# Fitting a nanobody to a Porphyromonas RloB family protein

The surface at issue on this RloB family protein from Porphyromonas is built from helices and their adjoining loops, with aromatic and aliphatic side chains lying among polar and charged ones. The binder is a nanobody (VHH) of 116 residues. All structures and binding effects described here come from computation, and none has been measured.

Target sequence: MKRTKSYSRKSAHKSSNLIIIFCEGEDTEPAYFKPFCKEDSRLKVKLYPPDKSHPNNSPRGLYLRAKRYKQENDLRNDDSIWLVFDSDYNDLEELKKVRQMAEEQKFHIAQSNPCFELWIYYHYASSVPKNAPTSQIGWKEYLDEQISGGWKAEACHQMVKTAIEHAESTFQADCDDIPTLYSTECYKLLEDILQLQDGWC

Starting nanobody: EVQLVESGGGLVQAGGSLRLFCAASGFTFSKSVMAWLRQAPGKRREWVALITSDGTKAYADSVKDRFTISRDNAKNTVSLQMNSLKPEDTAIYFCARLGLDEGQLWGQGTQVTVSS

Folding the sequences together gives this model.
Amino acid sequence: MKRTKSYSRKSAHKSSNLIIIFCEGEDTEPAYFKPFCKEDSRLKVKLYPPDKSHPNNSPRGLYLRAKRYKQENDLRNDDSIWLVFDSDYNDLEELKKVRQMAEEQKFHIAQSNPCFELWIYYHYASSVPKNAPTSQIGWKEYLDEQISGGWKAEACHQMVKTAIEHAESTFQADCDDIPTLYSTECYKLLEDILQLQDGWC
Amino acid sequence: EVQLVESGGGLVQAGGSLRLFCAASGFTFSKSVMAWLRQAPGKRREWVALITSDGTKAYADSVKDRFTISRDNAKNTVSLQMNSLKPEDTAIYFCARLGLDEGQLWGQGTQVTVSS
Repeated sequence: MKRTKSYSRKSAHKSSNLIIIFCEGEDTEPAYFKPFCKEDSRLKVKLYPPDKSHPNNSPRGLYLRAKRYKQENDLRNDDSIWLVFDSDYNDLEELKKVRQMAEEQKFHIAQSNPCFELWIYYHYASSVPKNAPTSQIGWKEYLDEQISGGWKAEACHQMVKTAIEHAESTFQADCDDIPTLYSTECYKLLEDILQLQDGWC
Repeated sequence: EVQLVESGGGLVQAGGSLRLFCAASGFTFSKSVMAWLRQAPGKRREWVALITSDGTKAYADSVKDRFTISRDNAKNTVSLQMNSLKPEDTAIYFCARLGLDEGQLWGQGTQVTVSS
């Protein structure tokens, strides 16, 4: 038995929360997040992949772009900025520095080790296989080969709650809060999105 | 041996219904992610529906609300209930196991023809 309490869940004036996402990739992340960017009365998701004006997609590049955005726009305390990037191809000391700087600005990080494709994988399975790839290239090839017809954003959109459970149950981080291999923080971002869109119960 | 065998295809008038079945053998069915795909003549194969080992379901936009995937782990079967069929649903329907950790597996397919 489900009961809606629209009066008890609405303030006197309802306003949309804003989640702003700066992401590393030009293809996979935009395709994945596109279904979440549609209009919703409670949440607006804005996605900023690399473009001609902002070609630097390193974690530091994403941080700097987000800092400028914050300086140039009025954001409320319940709005959030997320930096989405891979561990692969990045120096550990740089990742630590970017995380510290993001914390100071109250930005959130969704880092995936090794890469965002691991987060996509968790939509389909609860654990990595014994010989799982350790690189972004390996994960892209693995997904293409092992998921009949390739992964689809609309399928992932329907499986997000399952993916959150899979990624959270396997998540580990080191002493500097950097995700260890086969861990992804993307489940944290998607938890926030779902809670704001659906009124979690 | 490891195999998937589809059944339940046939000819049906538009607006009608069919139920497809897929019998699996030779692997641990209860831990597998299973899917239905289809291929119309001269067209690329497209996914239709999938069901995870824990029962989470997903559908292509073109069949959402008309088709229902289900699994029976005791009988090692996956099925596809197809309602409100349209001529555009005419295709060979394939049962598949995603190859996440055991390799991809496909059946031989079953023909579904929807007449106008």

Residues are numbered sequentially along each chain, rather than by an antibody scheme. Each variant is made from the best design so far, the incumbent, and compared with it. Mutations always belong to the binder.

## L98I + L100Y

Both leucines lie in CDR3, the third complementarity-determining loop. The starting nanobody cannot be placed reliably on the target, so neither has known partners. Should the binder carry L98I + L100Y, its affinity is predicted to fall. The variant, with its β-branched isoleucine and larger aromatic ring, also lacks a dependable placement, so contacts cannot explain the loss.

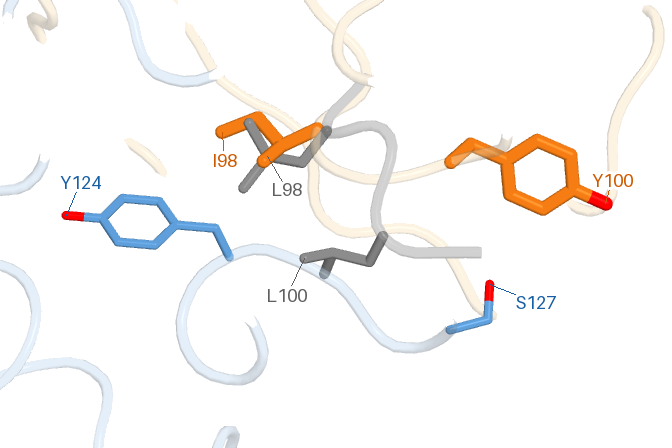
L98I + L100Y near target Y124 and S127, with the old binder laid onto the new pose, old side chains in gray, new ones in orange and target residues in blue. Here and below, any dashes link polar atoms that lie close in one sampled model; some don't hold up in repeat predictions, and the text doesn't count them.

## L98V + G99P

This pair shortens L98 and replaces the adjacent CDR3 glycine with proline, again at positions without established contacts. Under the L98V + G99P variant, interaction with the target is expected to be disfavoured. The docking remains uncertain. Proline may restrict the loop unhelpfully, but its effect cannot be separated from that of valine.

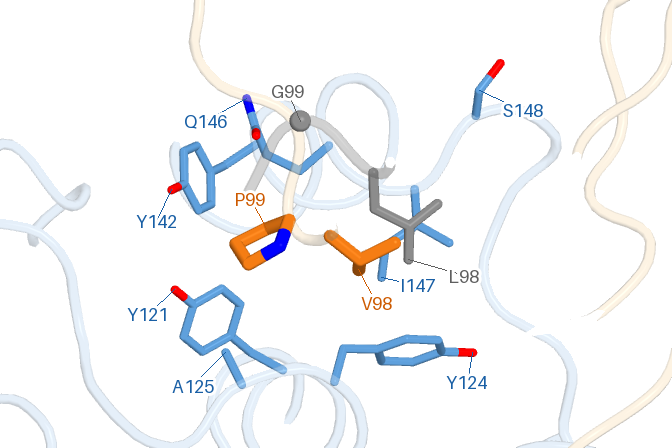
L98V + G99P with target residues including Y124, Q146, I147 and S148.

## Y59H + Q104H

Histidine replaces both Y59 in CDR2 and Q104 in CDR3, neither of which has an assignable partner. Applied to the incumbent, Y59H + Q104H disfavours predicted binding. No trustworthy complex emerges to show which histidine is responsible.

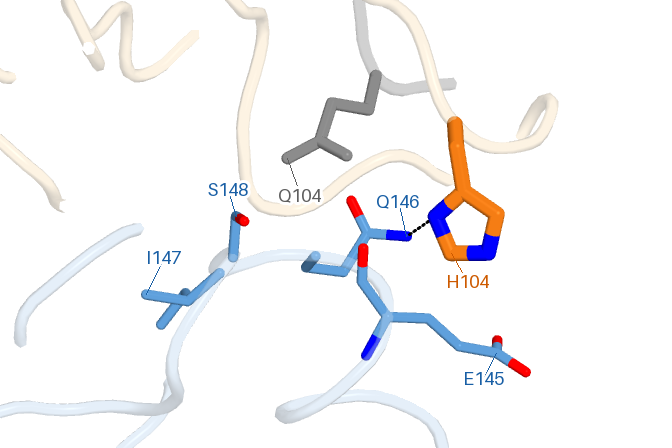
Q104H with target E145, Q146, I147 and S148.

## T52Y + L100Q

The small T52 of CDR2 becomes aromatic, while the hydrophobic L100 of CDR3 becomes polar. Their original contacts are undetermined. T52Y + L100Q weakens binding in the model. The binder's position stays unresolved, as does the cause.

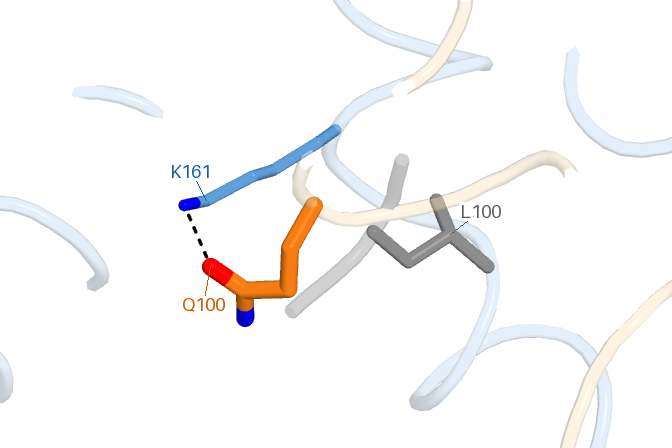
L100Q near target K161, with the old binder laid onto the new pose.

## G103T

G103, a flexible CDR3 residue with no defined partner, acquires a branched, hydroxyl-bearing side chain. Computed for G103T: weaker binding to the target. The loop may need glycine's conformational freedom, although there is no reliable complex against which to check that idea.

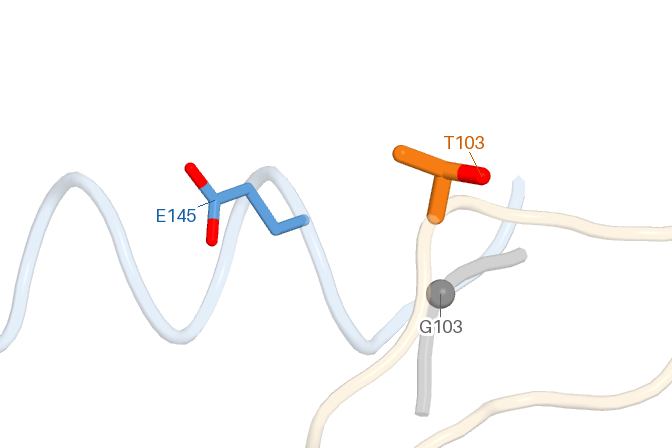
G103T near target E145, with the old binder laid onto the new pose.

## A58S + D101M

A58 in CDR2 gains a hydroxyl, and D101 in CDR3 trades its charge for a nonpolar chain. What either originally touches is unknown. Should the binder carry A58S + D101M, its affinity is expected to fall. This variant also fails to settle on the target, leaving the result unexplained. The starting nanobody remains the incumbent.

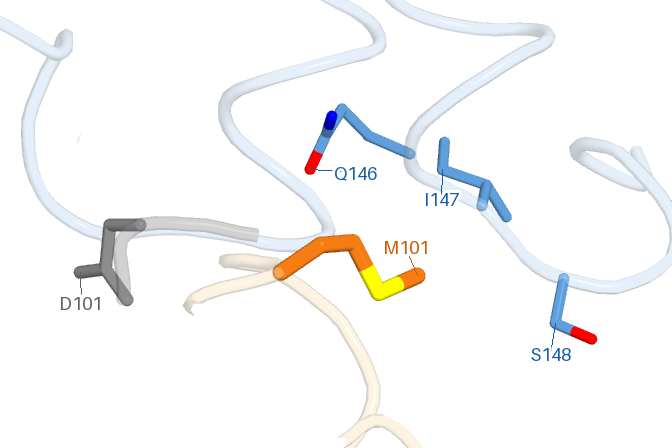
D101M near target Q146, I147 and S148, with the old binder laid onto the new pose.

## L98D

L98 in CDR3, still without assignable contacts, becomes aspartate, which is similarly branched but ends in a carboxylate. Under the L98D variant, interaction with the target is predicted to be strongly favoured.

The nanobody now adopts a well-defined position. Its D98 rests against target I147 and forms hydrogen bonds to both the backbone and the side chain of target S148. Leucine's side chain can make neither bond, so a short polar group probably anchors CDR3 to this target loop. L98D is carried forward.

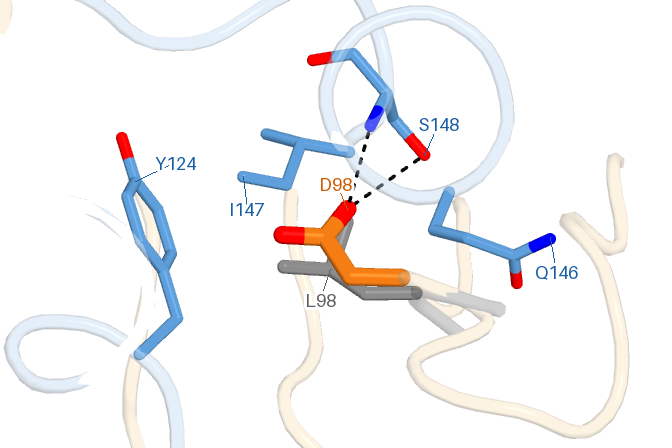
L98D with target Y124, Q146, I147 and S148.

## D54E + Y59N

Both mutations fall in CDR2. Binder D54 only grazes target T162 and H166, while Y59 hydrogen-bonds through its backbone to target Q158. D54E + Y59N improves predicted binding.

E54 forms a hydrogen bond to target H166, plausibly because an extra methylene brings the carboxylate within reach. N59 keeps the backbone bond, which evidently does not require a tyrosine ring. Farther away, binder L100 gains contact with target Y142. Neither mutation is tested alone, so the gain belongs to the pair, and both join L98D in the incumbent.

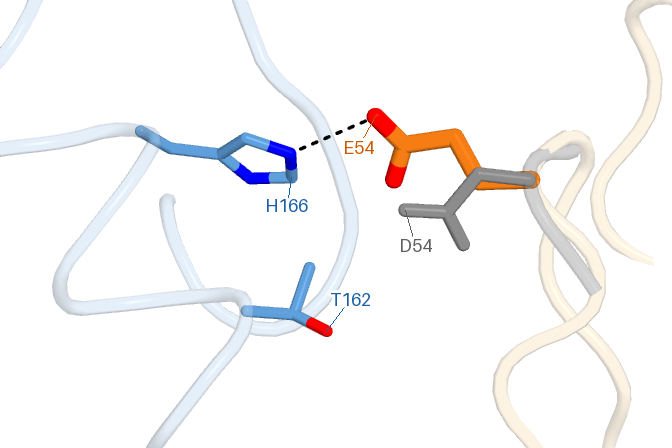
D54E with target T162 and H166.

## Q104K

Q104 in CDR3 hydrogen-bonds to target S148, the serine also engaged by binder D98. Lysine replaces its neutral amide with a longer, positively charged side chain. Applied to the incumbent, Q104K strongly disfavours modelled binding.

The binder can no longer be docked with confidence. Lysine cannot accept a hydrogen bond as glutamine can, and it may disturb the polar arrangement around the serine. Q104 stays.

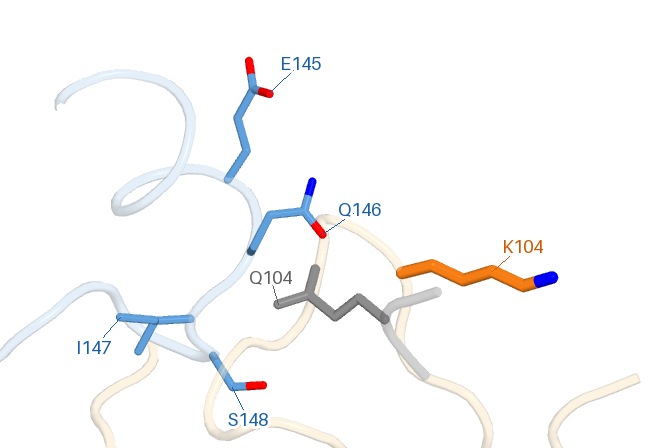
Q104K near target E145, Q146, I147 and S148, with the variant laid onto the earlier design's pose.

## E54K + G99I

E54K reverses the charge of the CDR2 residue bonded to target H166. G99I adds bulk in CDR3, where the glycine's backbone hydrogen-bonds to the backbone of target Q146. E54K + G99I is predicted to weaken binding greatly.

No dependable placement survives. Lysine may forfeit the histidine bond, and isoleucine may obstruct the close approach of the two backbones. Either or both could account for the loss, and neither is kept.

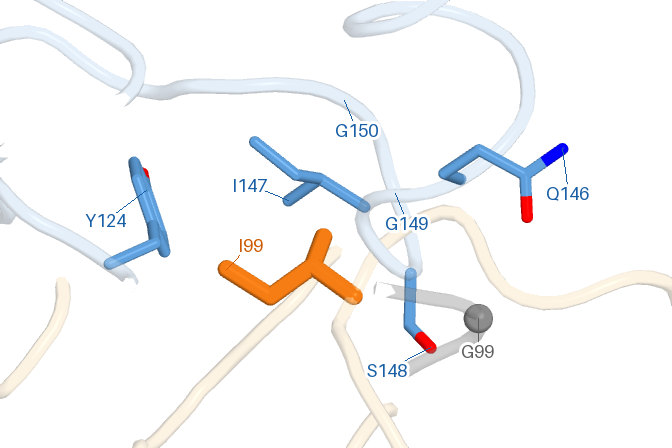
G99I near target residues including Q146, I147 and S148, with the variant laid onto the earlier design's pose.

## T52I

T52 in CDR2 makes only glancing contact with target H123 and M159. Isoleucine preserves its β-branch but exchanges the hydroxyl for an ethyl group. Computed for T52I: tighter binding to the target.

I52 lies against target Y124. Binder T56 also gains packing against target T162, and binder D98 against target S148. A somewhat larger nonpolar side chain likely suits the tyrosine ring and helps seat the wider interface. The earlier tyrosine at position 52 came with another mutation in an unplaced binder, so it sets no firm size limit. T52I enters the incumbent.

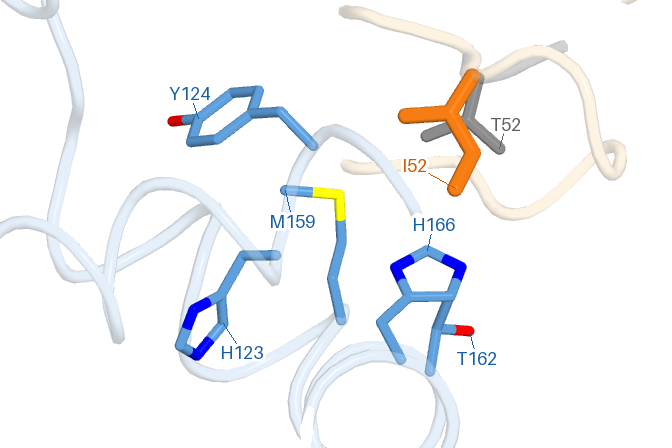
T52I with target H123, Y124, M159, T162 and H166.

## T56R

T56 in CDR2 nestles against target M159 and T162 and hydrogen-bonds to the latter. Arginine is much longer and carries a positive charge. Should the binder carry T56R, its predicted affinity will fall sharply.

R56 retains both kinds of contact with target T162 but loses M159. Packing also disappears between binder D61 and target E154, and between binder L100 and target Q146. These scattered losses suggest that the long side chain shifts the binder, at a cost that the surviving hydrogen bond cannot offset. T56 is retained.

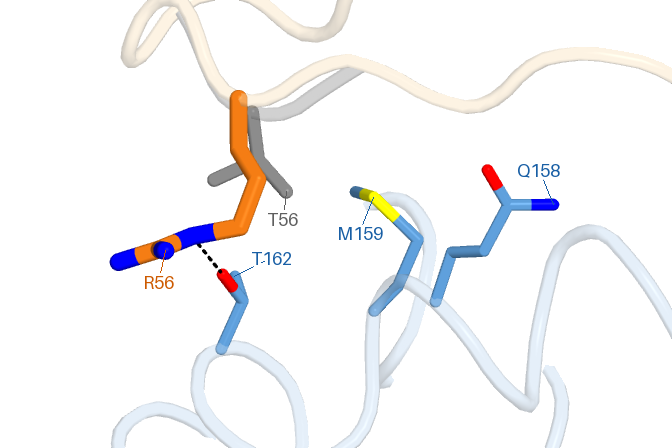
T56R with target Q158, M159 and T162.

## D98N

D98 in CDR3 touches target I147 and S148 and hydrogen-bonds to the serine's backbone and side chain. Asparagine keeps nearly the same shape without the charge. Under the D98N variant, interaction with the target is expected to be essentially unaffected.

N98 preserves the hydrogen bonds and the I147 contact, though not the packing against S148. Binder Q104 now presses against that serine instead of bonding to it, and bonds to the backbone of target E145. Binder L100 loses its packing against target Y142. The even outcome suggests that compact hydrogen-bonding geometry matters more than negative charge at position 98. The incumbent keeps D98.

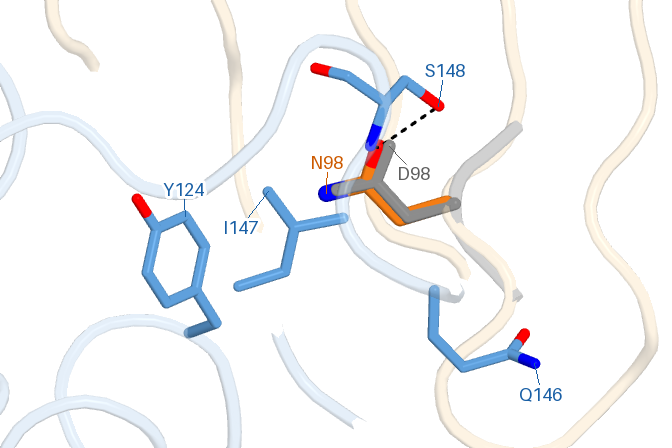
D98N with target Y124, Q146, I147 and S148.

## A58G + G99P

A58 in CDR2 sits against target A155 and Q158, while G99 in CDR3 pairs with the backbone of target Q146. Applied to the incumbent, A58G + G99P heavily disfavours computed binding.

The complex becomes too uncertain to assign contacts. Glycine removes a methyl group from the interface, and proline constrains the backbone and removes its amide hydrogen. Both are plausible causes, but the pair does not distinguish them. The incumbent stands.

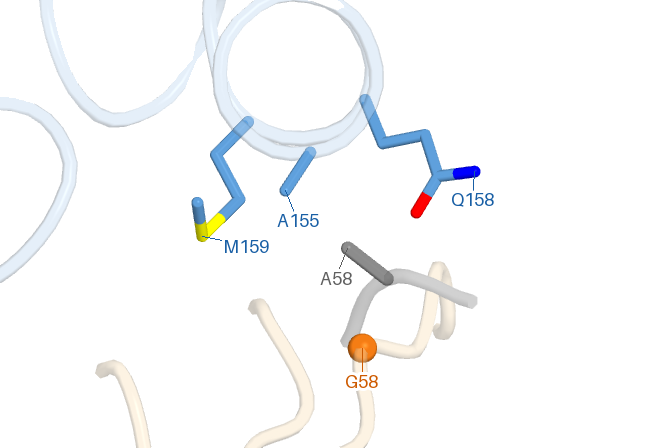
A58G with target A155, Q158 and M159.

## N59R + R97H

N59 in CDR2 bonds through its backbone to target Q158, and R97 in CDR3 just brushes target S148. N59R + R97H severely weakens binding in the prediction.

The variant has no reliable placement. The original contacts do not explain so large a loss, since neither side chain makes a substantial one. An indirect effect on loop shape is possible. Neither mutation is adopted.

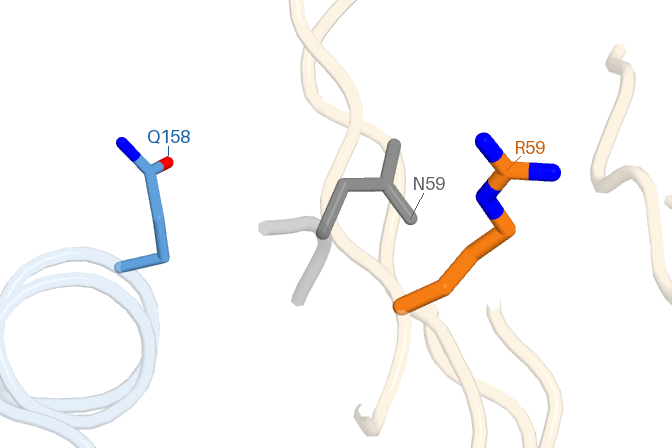
N59R with target Q158.

## T52I + D54E + Y59N + L98D

The best design overall carries these four mutations. It is predicted to bind far better than the starting nanobody, and its interface is modelled with confidence.

Final nanobody: EVQLVESGGGLVQAGGSLRLFCAASGFTFSKSVMAWLRQAPGKRREWVALIISEGTKANADSVKDRFTISRDNAKNTVSLQMNSLKPEDTAIYFCARDGLDEGQLWGQGTQVTVSS

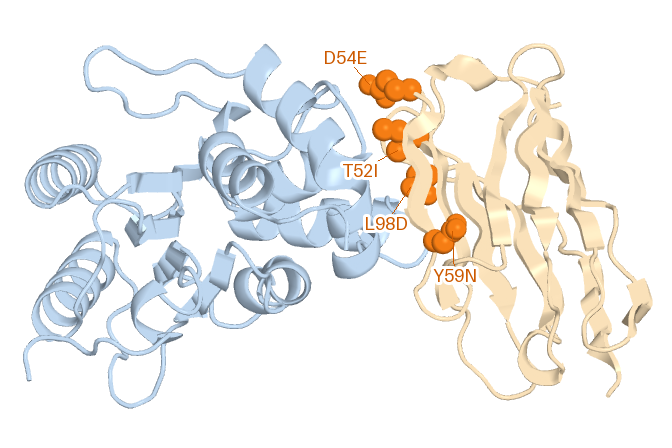
The whole final complex, with the target in pale blue, the binder in pale orange and the side chains changed by T52I + D54E + Y59N + L98D as orange spheres.

## What the target wants from a binder

At the target loop containing I147 and S148, the predictions favour close polar complementarity. Binder position 98 does best with a short hydrogen-bonding side chain, either aspartate or asparagine, supported by glutamine at 104. Binder G99 supplies a backbone bond to target Q146, and binder L100 provides a hydrophobic surface for target Y121, Y124 and Y142.

Along the target helices, the predictions favour closely fitted CDR2 residues. The aliphatic L50 and I52 meet target Y124, the compact T56 fits target M159 and T162, and the small A58 lies against target A155 and Q158. Binder E54, which reaches target H166, is favoured together with N59. The framework contributes too, although it is not varied here: binder L37 and W106 contact target S148, while W47 and D61 meet target E154, the latter despite their like charges.

The predictions argue against long, positively charged side chains at binder positions 56 and 104. Replacing G99, changing A58, reversing the charge at 54 and combining N59R with R97H also look unfavourable, though that evidence comes only from paired mutations.